# Mutating an antibody Fv against the LexA repressor of *Pedobacter cryoconitis*

Target LexA sequence: MKKEGLKTEEVDGTMIIVGKNIVKFRKLKGLSAERLGILCDVEQASISKYENGKVWPNLKTLSKIASALGIKIVQLFED

Starting Fv, with each chain numbered sequentially: VH: EVQLVQSGAEVKKPGASVKVSCKASGYTFDDSEIYWVRQAPGQGLEWIGEIDTSEGIKNFNEKFKSRATLTVDTSTSTAYLELSSLRSEDTAVYYCARGLWGEYWGQGTLVTVSS VL: DIQMTQSPSSLSASVGDRVTITCKASQNIGRKLAWFQQKPGKAPKGLIRSATTLQSGVPSRFSGSGSGTDFTLTISSLQPEDFATYYCQQGMSYPITFGQGTKVEIK

This is the structural model for those sequences.
């Protein structure tokens, strides 16, 4: 990993971490991806893309996800 | 074409169990939710619970949680509701639905519980 | 539990009438509301999701409005096939709950 400037690998790695944490915390709360999408006013397909590290959710969407999951937004970024 | 085909009507005695099947076709089974509702004669709709077909996440109405079992068999694209310790109050038409907005519905299964 | 209360419980209307059905949630559910139509002996059919979005294949004479606690289903010009019972459903919190239904009958 590059130690100074951002590289595509670091950005992609963070997106994968966020996606995995969405799945982790969603399952801990007993929520399916479709139910989480309903709670966040986004389509299930969007949740799936976030979980698989394919699309960055914007900050507003991340805040809704964290709120629906009952966690702080920073927890979505923790490895 | 999305279809949900449910098993046939059942007549049961109090204390028995019933298992209602819901066979899905016309879509990829493992990326959807199935939810179950019932409707007693002349009454409204009552949600029983839901199951995620890919991850097996289940959520129940607490009224049914001790007696209801939700399962899926991905090899046959079939969801199941089993309700145990039946009472006459459980007489109803039981429906499965695909998608949490109720996009597609099975035809219903009449379960009659009588002594 | 979130109670969903529909008004009226029943109504009589003629073909061509504008019909309005209301649904009130006992607490704020945002836009997490669906509307269903059910004809006798048939399964429910989805009409509206997310308070205002028509389900696929639903005629444009159906519309939904509202957010928070107060919601409305409107049929702008009632057709013979619209005589049915209508239910609202909240999707905000478990257990998922339905309104008691509104029966629309021929006058």
């Amino acid at each position: 990993m590059k130690k100074e400037g951002l590289k595509t690998e670091e950005v992609d790695g963070t997106m994968i971490i966020v996606g995995k944490n969405i799945v982790k915390f969603r399952k801990l709360k007993g929520l399916s991806a479709e139910r989480l999408g309903i709670l966040c006013d986004v389509e299930q397909a969007s949740i799936s893309k976030y979980e698989n590290g394919k699309v960055w959710p914007n900050l507003k969407t991340l805040s809704k996800i964290a709120s629906a999951l009952g966690i702080k937004i920073v927890q979505l970024f923790e490895d | 074409e999305v279809q949900l085909v449910q098993s046939g009507a059942e007549v049961k005695k109090p204390g028995a169990s019933v298992k209602v099947s819901c066979k899905a076709s016309g879509y990829t089974f493992d990326d959807s939710e199935i939810y179950w509702v019932r409707q007693a004669p002349g009454q409204g709709l009552e949600w029983i619970g839901e199951i995620d077909t890919s991850e097996g996440i289940k959520n129940f109405n607490e009224k049914f949680k001790s007696r209801a079992t939700l399962t899926v068999d991905t090899s046959t694209s079939t969801a199941y509701l089993e309700l145990s310790s039946l009472r006459s109050e459980d007489t109803a038409v039981y429906y499965c639905a695909r998608g949490l907005w109720g996009e597609y519905w099975g035809q219903g299964t009449l379960v009659t519980v009588s002594s | 539990d979130i109670q969903m209360t529909q008004s009226p419980s029943s109504l009589s209307a003629s073909v061509g009438d504008r019909v309005t059905i209301t649904c009130k949630a006992s607490q704020n559910i945002g836009r997490k509301l669906a509307w269903f139509q059910q004809k006798p002996g048939k399964a429910p059919k989805g009409l509206i999701r997310s308070a205002t979005t028509l389900q696929s294949g639903v005629p444009s004479r159906f519309s939904g409005s509202g957010s928070g606690t107060d919601f409305t289903l409107t049929i702008s010009s009632l057709q013979p096939e619209d005589f049915a019972t209508y239910y609202c459903q909240q999707g905000m919190s478990y257990p998922i709950t339905f309104g008691q239904g509104t029966k629309v009958e021929i006058k």

All structures and binding effects described here come from computational prediction and have not been measured.

## Round 1

Heavy Glu33Asn, heavy Glu55Asp and light Met92Arg together rank far below the starting design, which remains the incumbent. In that design, heavy Glu33 hydrogen-bonds to target Ser32, heavy Glu55 forms salt bridges with target Arg26 and Lys27, and light Met92 grazes target Leu39. The shorter aspartate may struggle to reach the basic pair, but the mutant cannot be placed reliably on the target, so the cause is unresolved.

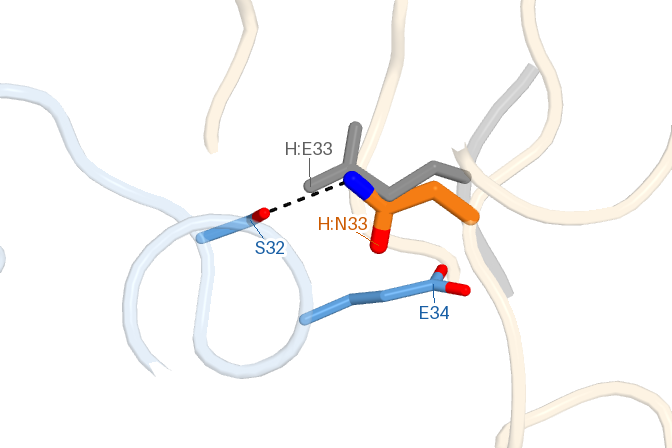
Heavy Glu33Asn with target Ser32 and Glu34, showing the old side chain in gray, the new one in orange and the target in blue. Dashes in these pictures mark polar contacts in a single prediction; some don't hold up in repeat predictions, and the text doesn't count them.

## Round 2

Heavy Ser32Arg with light Tyr94Phe is predicted to improve binding, and both mutations enter the incumbent. The heavy-chain serine only skims target Glu34, whereas the long, positive arginine lies against it and forms a salt bridge. Light Phe94 loses a hydroxyl but keeps the ring's contact with target Arg35. The new charge pair is the likelier source of the gain, although neither mutation is tested alone.

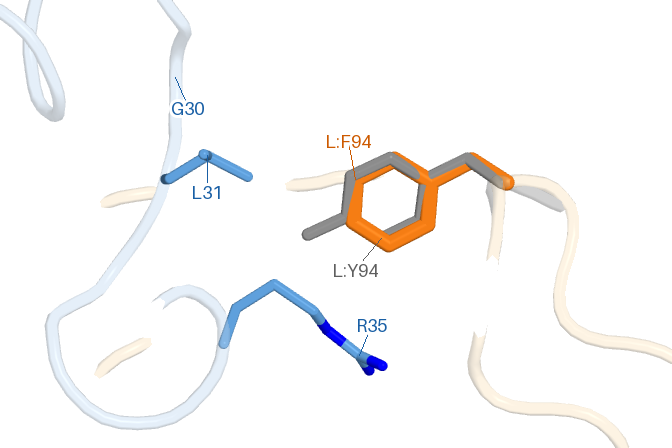
Light Tyr94Phe with target Gly30, Leu31 and Arg35.

## Round 3

Heavy Lys58Ala and light Gly91Ala are predicted to be neutral, and the incumbent stands. Heavy position 58 has no persistent contact with the target in either form. Light position 91 hydrogen-bonds to target Arg35 through its backbone, and this bond survives the added methyl group.

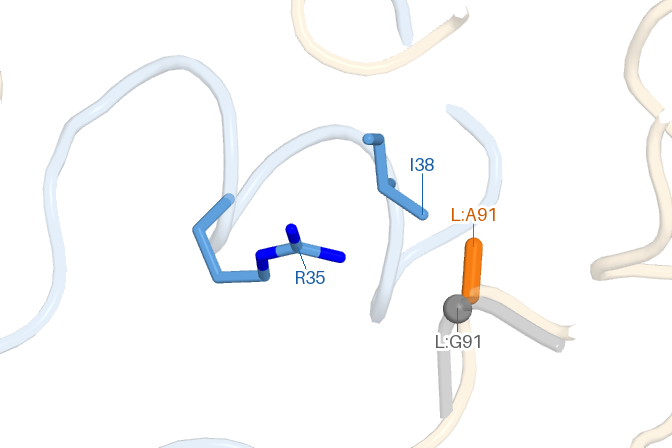
Light Gly91Ala with target Arg35 and Ile38.

## Round 4

The combination of heavy Asp31Ile, light Arg49Ser and light Ile96Gly is expected to hurt and is discarded. All three positions lose touch with the target. Heavy Asp31 has only a marginal contact with target Gln44 to give up, but the light framework residue Arg49 loses a salt bridge to target Glu43, and light Gly96 has no side chain to rest against target Arg35. Heavy Glu33 also shifts, losing its backbone hydrogen bond to target Glu34. Any of these losses could contribute.

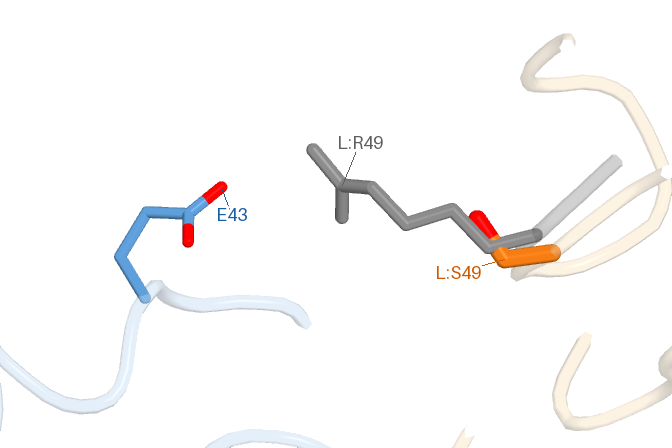
Light Arg49Ser with target Glu43.

## Round 5

With heavy Thr53Ser and light Met92Leu, the design ranks about level with the incumbent, which is retained. Heavy position 53 stays clear of the target, and light Leu92 brushes target Leu39 much as methionine does. Conservative changes at such peripheral sites appear to matter little.

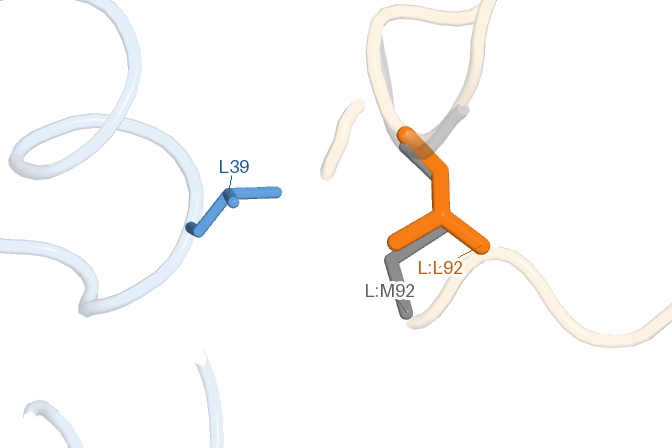
Light Met92Leu with target Leu39.

## Round 6

Heavy Leu100Ser, light Arg31Asn and light Gly91Ala rank higher and are all carried forward. Heavy Ser100, in CDR-H3, keeps leucine's backbone hydrogen bond to target Glu34 and its contacts with target Glu34, Arg35 and Ile38. Light Asn31 replaces a salt bridge to target Asp41 with a hydrogen bond, and light Ala91 now only skirts the target, without its bond to Arg35.

Elsewhere, light Lys32 gains a hydrogen bond to the backbone of target Ile38, while light Arg49 parts from target Glu43 and heavy Ile57 from target Leu31. Smaller side chains may let the loops settle more comfortably against the target helix, though the contacts do not clearly explain the gain. Light Gly91Ala made no apparent difference in round 3, which points tentatively to the other mutations.

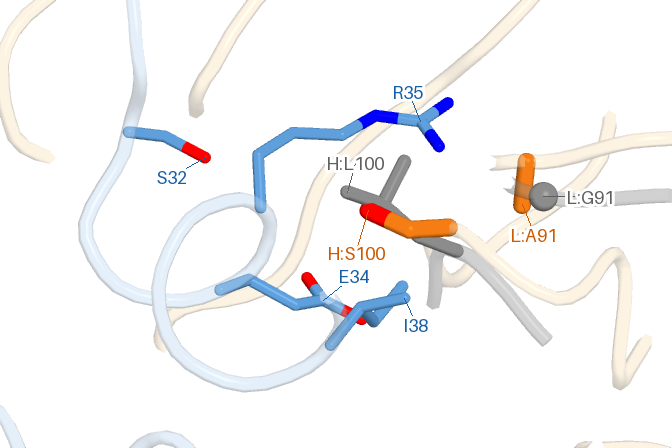
Heavy Leu100Ser and light Gly91Ala with target Ser32, Glu34, Arg35 and Ile38.

## Round 7

Heavy Lys58Ala, light Met92Leu and light Ile96Leu are predicted to be deleterious together and are set aside. The first two leave their contacts unchanged and were tolerated earlier, so suspicion falls on light Leu96. It still meets target Arg35, but heavy Ser100 no longer does. Moving the side chain's branch point may disturb the fit around this arginine.

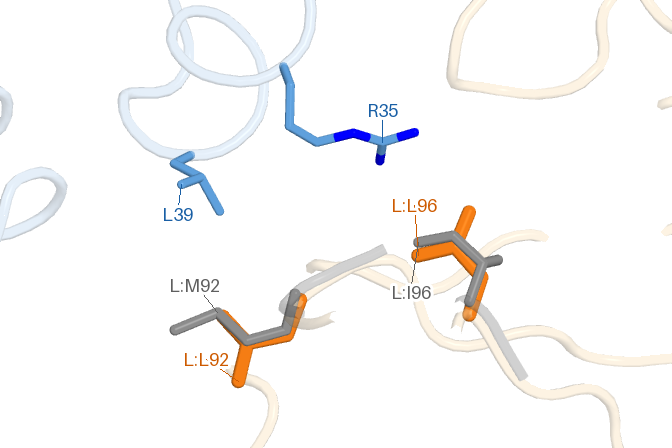
Light Ile96Leu and Met92Leu with target Arg35 and Leu39.

## Round 8

Introducing heavy Arg32Pro, heavy Glu33Met and light Phe94Met is predicted to impair binding, so the incumbent is kept. Proline cannot maintain the salt bridge to target Glu34. Heavy Met33 keeps the backbone bond to that residue and reaches target Arg35, but drops the hydrogen bond to target Ser32. Both light Met94 and heavy Ser100 lose contact with target Arg35. The missing charge pair and aromatic ring are plausible causes.

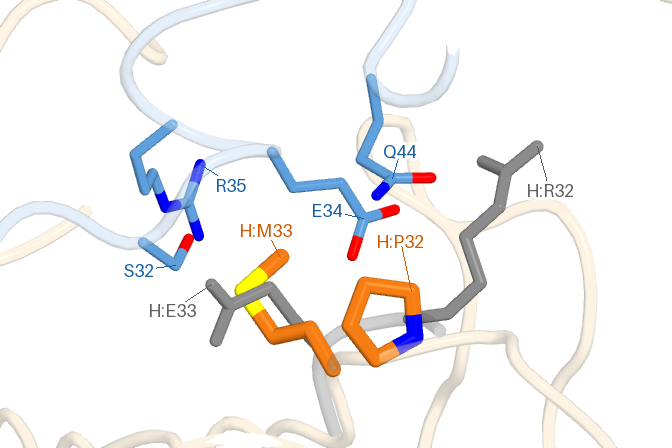
Heavy Glu33Met and Arg32Pro with target Ser32, Glu34, Arg35 and Gln44.

## Round 9

Heavy Asp31Ser with heavy Glu33Leu is expected neither to help nor to hurt, and is not adopted. Heavy Ser31 makes a backbone hydrogen bond to target Gln44. Heavy Leu33 gives up the bond to target Ser32, but removes a negative charge beside target Glu34, keeps the backbone bond to it and touches target Arg35. These effects may cancel, and glutamate appears dispensable at heavy position 33.

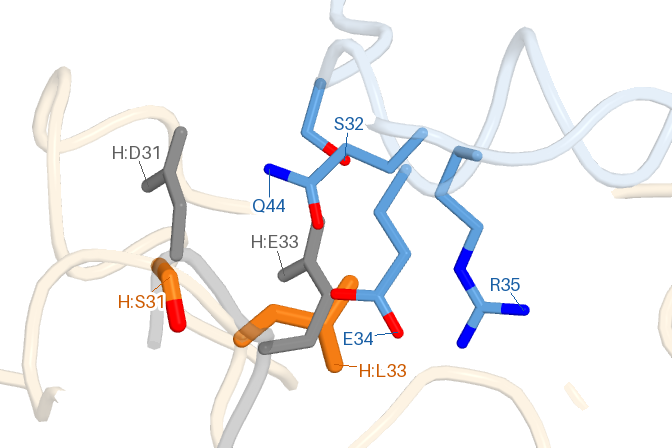
Heavy Glu33Leu and Asp31Ser with target Ser32, Glu34, Arg35 and Gln44.

## Round 10

A design carrying heavy Tyr35Asp, Glu50Tyr and Gly99Tyr ranks lower and is dropped. The salt bridge to target Arg35 passes from heavy position 50 to heavy Asp35. Heavy Tyr50 instead lies against that arginine and hydrogen-bonds to the backbone of target Gly30 and Ser32, while heavy Tyr99 loses glycine's faint contact with target Glu34. The new bonds do not rescue the design, perhaps because the acid is less well placed or the tyrosines crowd the loops.

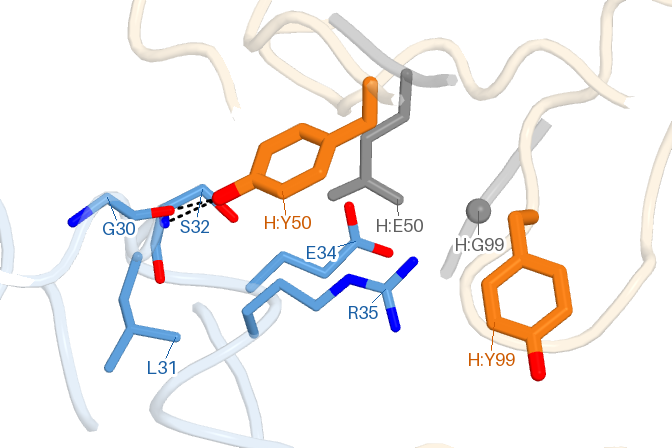
Heavy Glu50Tyr and Gly99Tyr with target Gly30, Leu31, Ser32, Glu34 and Arg35.

## Round 11

Heavy Asp31Asn and light Ala91Pro are expected to hurt, leaving the incumbent in place. Heavy Asn31 remains at the fringe of target Glu34 and Gln44, while light Pro91 restores the backbone bond to target Arg35 and rests against target Ile38. These contacts do not explain the decline, although proline might constrain CDR-L3 unfavorably.

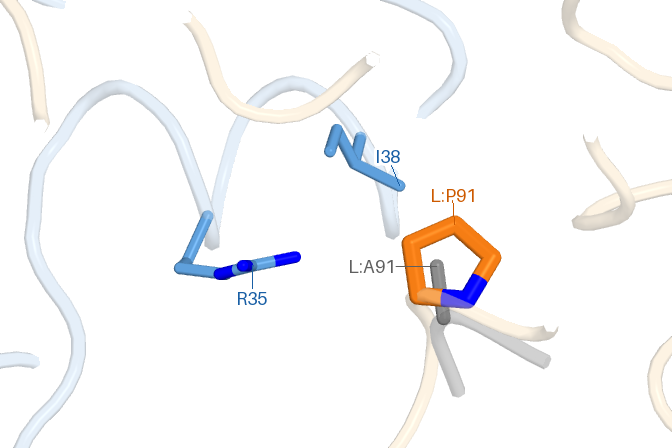
Light Ala91Pro with target Arg35 and Ile38.

## Round 12

Heavy Asp31Asn, Ser100Trp and Trp101Ile are predicted to impair binding and are not retained. Heavy Asn31 again changes little. Heavy Trp100 reaches target Ile38 but loses serine's backbone bond to target Glu34 and its contact with target Arg35. Heavy Ile101 no longer meets target Ile38 as the tryptophan did. Moving the large ring one position earlier seems to unseat CDR-H3 from the helix.

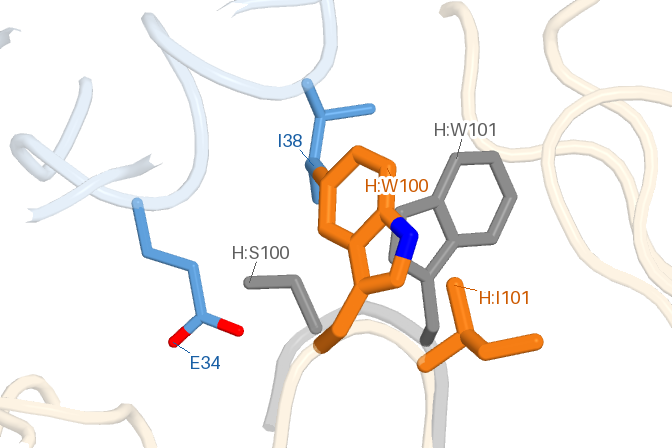
Heavy Ser100Trp and Trp101Ile with target Glu34 and Ile38, the old binder superimposed on the new pose.

## Round 13

Heavy Arg32Leu, heavy Ser100Asp and light Ile96Val rank far lower, and the incumbent stays. Heavy Leu32 forfeits the salt bridge to target Glu34, and the shorter light Val96 scarcely reaches target Arg35. Heavy Asp100 gains a salt bridge to that arginine but also sits close to target Glu34. Removing a positive partner from this glutamate while adding a negative neighbor probably outweighs the new attraction.

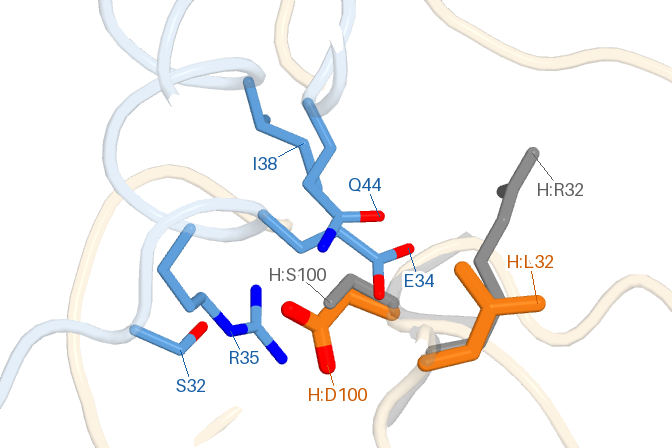
Heavy Ser100Asp and Arg32Leu with target Ser32, Glu34, Arg35, Ile38 and Gln44.

## Round 14

Heavy Arg32Pro, heavy Glu33Tyr and light Ser93Asp are predicted to be strongly deleterious and are rejected. Heavy Pro32 disengages from the target, and light position 93 stays out of contact. Heavy Tyr33 hydrogen-bonds to target Arg35 but loses the bonds to target Ser32 and Glu34. Further away, heavy Glu55 loses its salt bridge to target Lys27 and approaches the like-charged target Glu51, suggesting that disruption in CDR-H1 spreads across the interface.

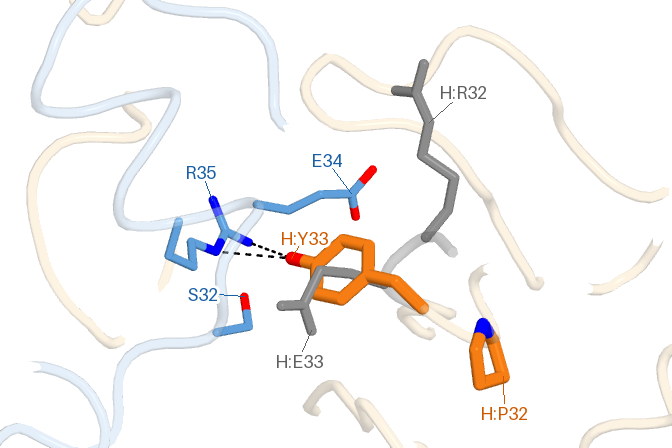
Heavy Glu33Tyr and Arg32Pro with target Ser32, Glu34 and Arg35.

## Round 15

Heavy Asp31Ser paired with heavy Thr53Ser is predicted to be neutral, and the incumbent is unchanged. Heavy Ser53 makes no lasting contact. Heavy Ser31, like aspartate, only grazes target Glu34 and Gln44, so its hydrogen bond in round 9 probably depends on context.

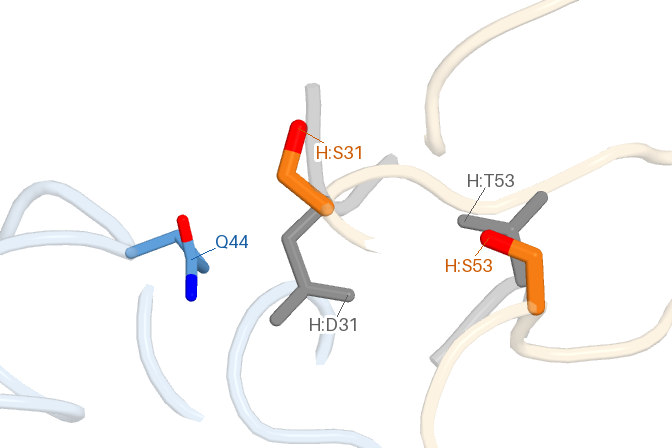
Heavy Asp31Ser and Thr53Ser with target Gln44.

## Round 16

Heavy Glu33His and Ser100Val rank below the incumbent and are not kept. Heavy His33 trades the hydrogen bond to target Ser32 for one to target Glu34 and touches target Arg35, while heavy Val100 preserves serine's contacts. No obvious loss accounts for the result, though valine's branching close to the backbone may fit less well.

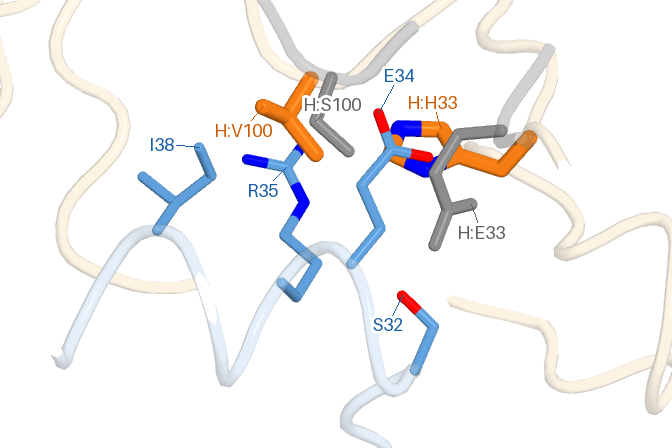
Heavy Glu33His and Ser100Val with target Ser32, Glu34, Arg35 and Ile38.

## The final design and what the predictions favor

The best design is the incumbent from round 6, carrying heavy Ser32Arg and Leu100Ser with light Arg31Asn, Gly91Ala and Tyr94Phe. It ranks far above the start, and its interface is predicted with moderate confidence.

Final sequence: VH: EVQLVQSGAEVKKPGASVKVSCKASGYTFDDREIYWVRQAPGQGLEWIGEIDTSEGIKNFNEKFKSRATLTVDTSTSTAYLELSSLRSEDTAVYYCARGSWGEYWGQGTLVTVSS VL: DIQMTQSPSSLSASVGDRVTITCKASQNIGNKLAWFQQKPGKAPKGLIRSATTLQSGVPSRFSGSGSGTDFTLTISSLQPEDFATYYCQQAMSFPITFGQGTKVEIK

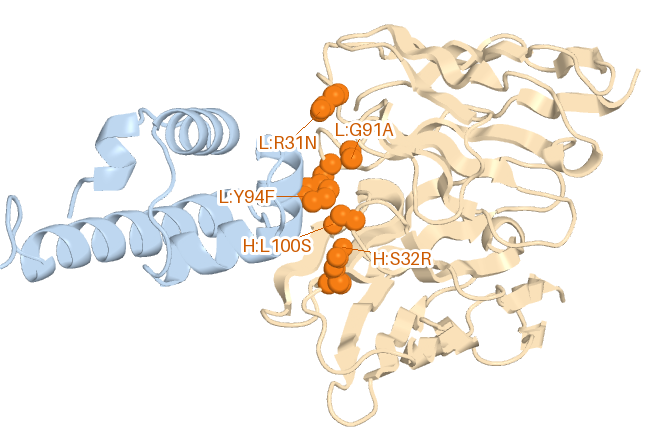
The whole final complex, with the target in pale blue, the binder in pale orange and side chains that differ from the start as orange spheres.

The predictions favor a binder centered on the helical target residues Glu34, Arg35 and Ile38. Target Glu34 is best served by arginine at heavy position 32, whose every replacement accompanies a lower rank, and by backbone bonds from heavy positions 33 and 100. Around target Arg35, the preferred arrangement is an acid at heavy position 50, an aromatic ring at light 94 and isoleucine at light 96. A small, uncharged serine at heavy 100 suits the helix, with heavy Trp101 covering target Ile38.

On the flanks, the favored design keeps heavy Glu55 against target Arg26 and Lys27, and light Lys32 against target Asp41 and the backbone of Ile38 and Leu39. Heavy Ser31, Leu33, Ser53 and Ala58 and light Leu92 appear tolerated without benefit. The predictions argue against an acid or a large ring at heavy 100, proline at heavy 32 or light 91, and shortening or reshaping light Ile96. Because mutations always arrive in groups, these preferences remain inferences.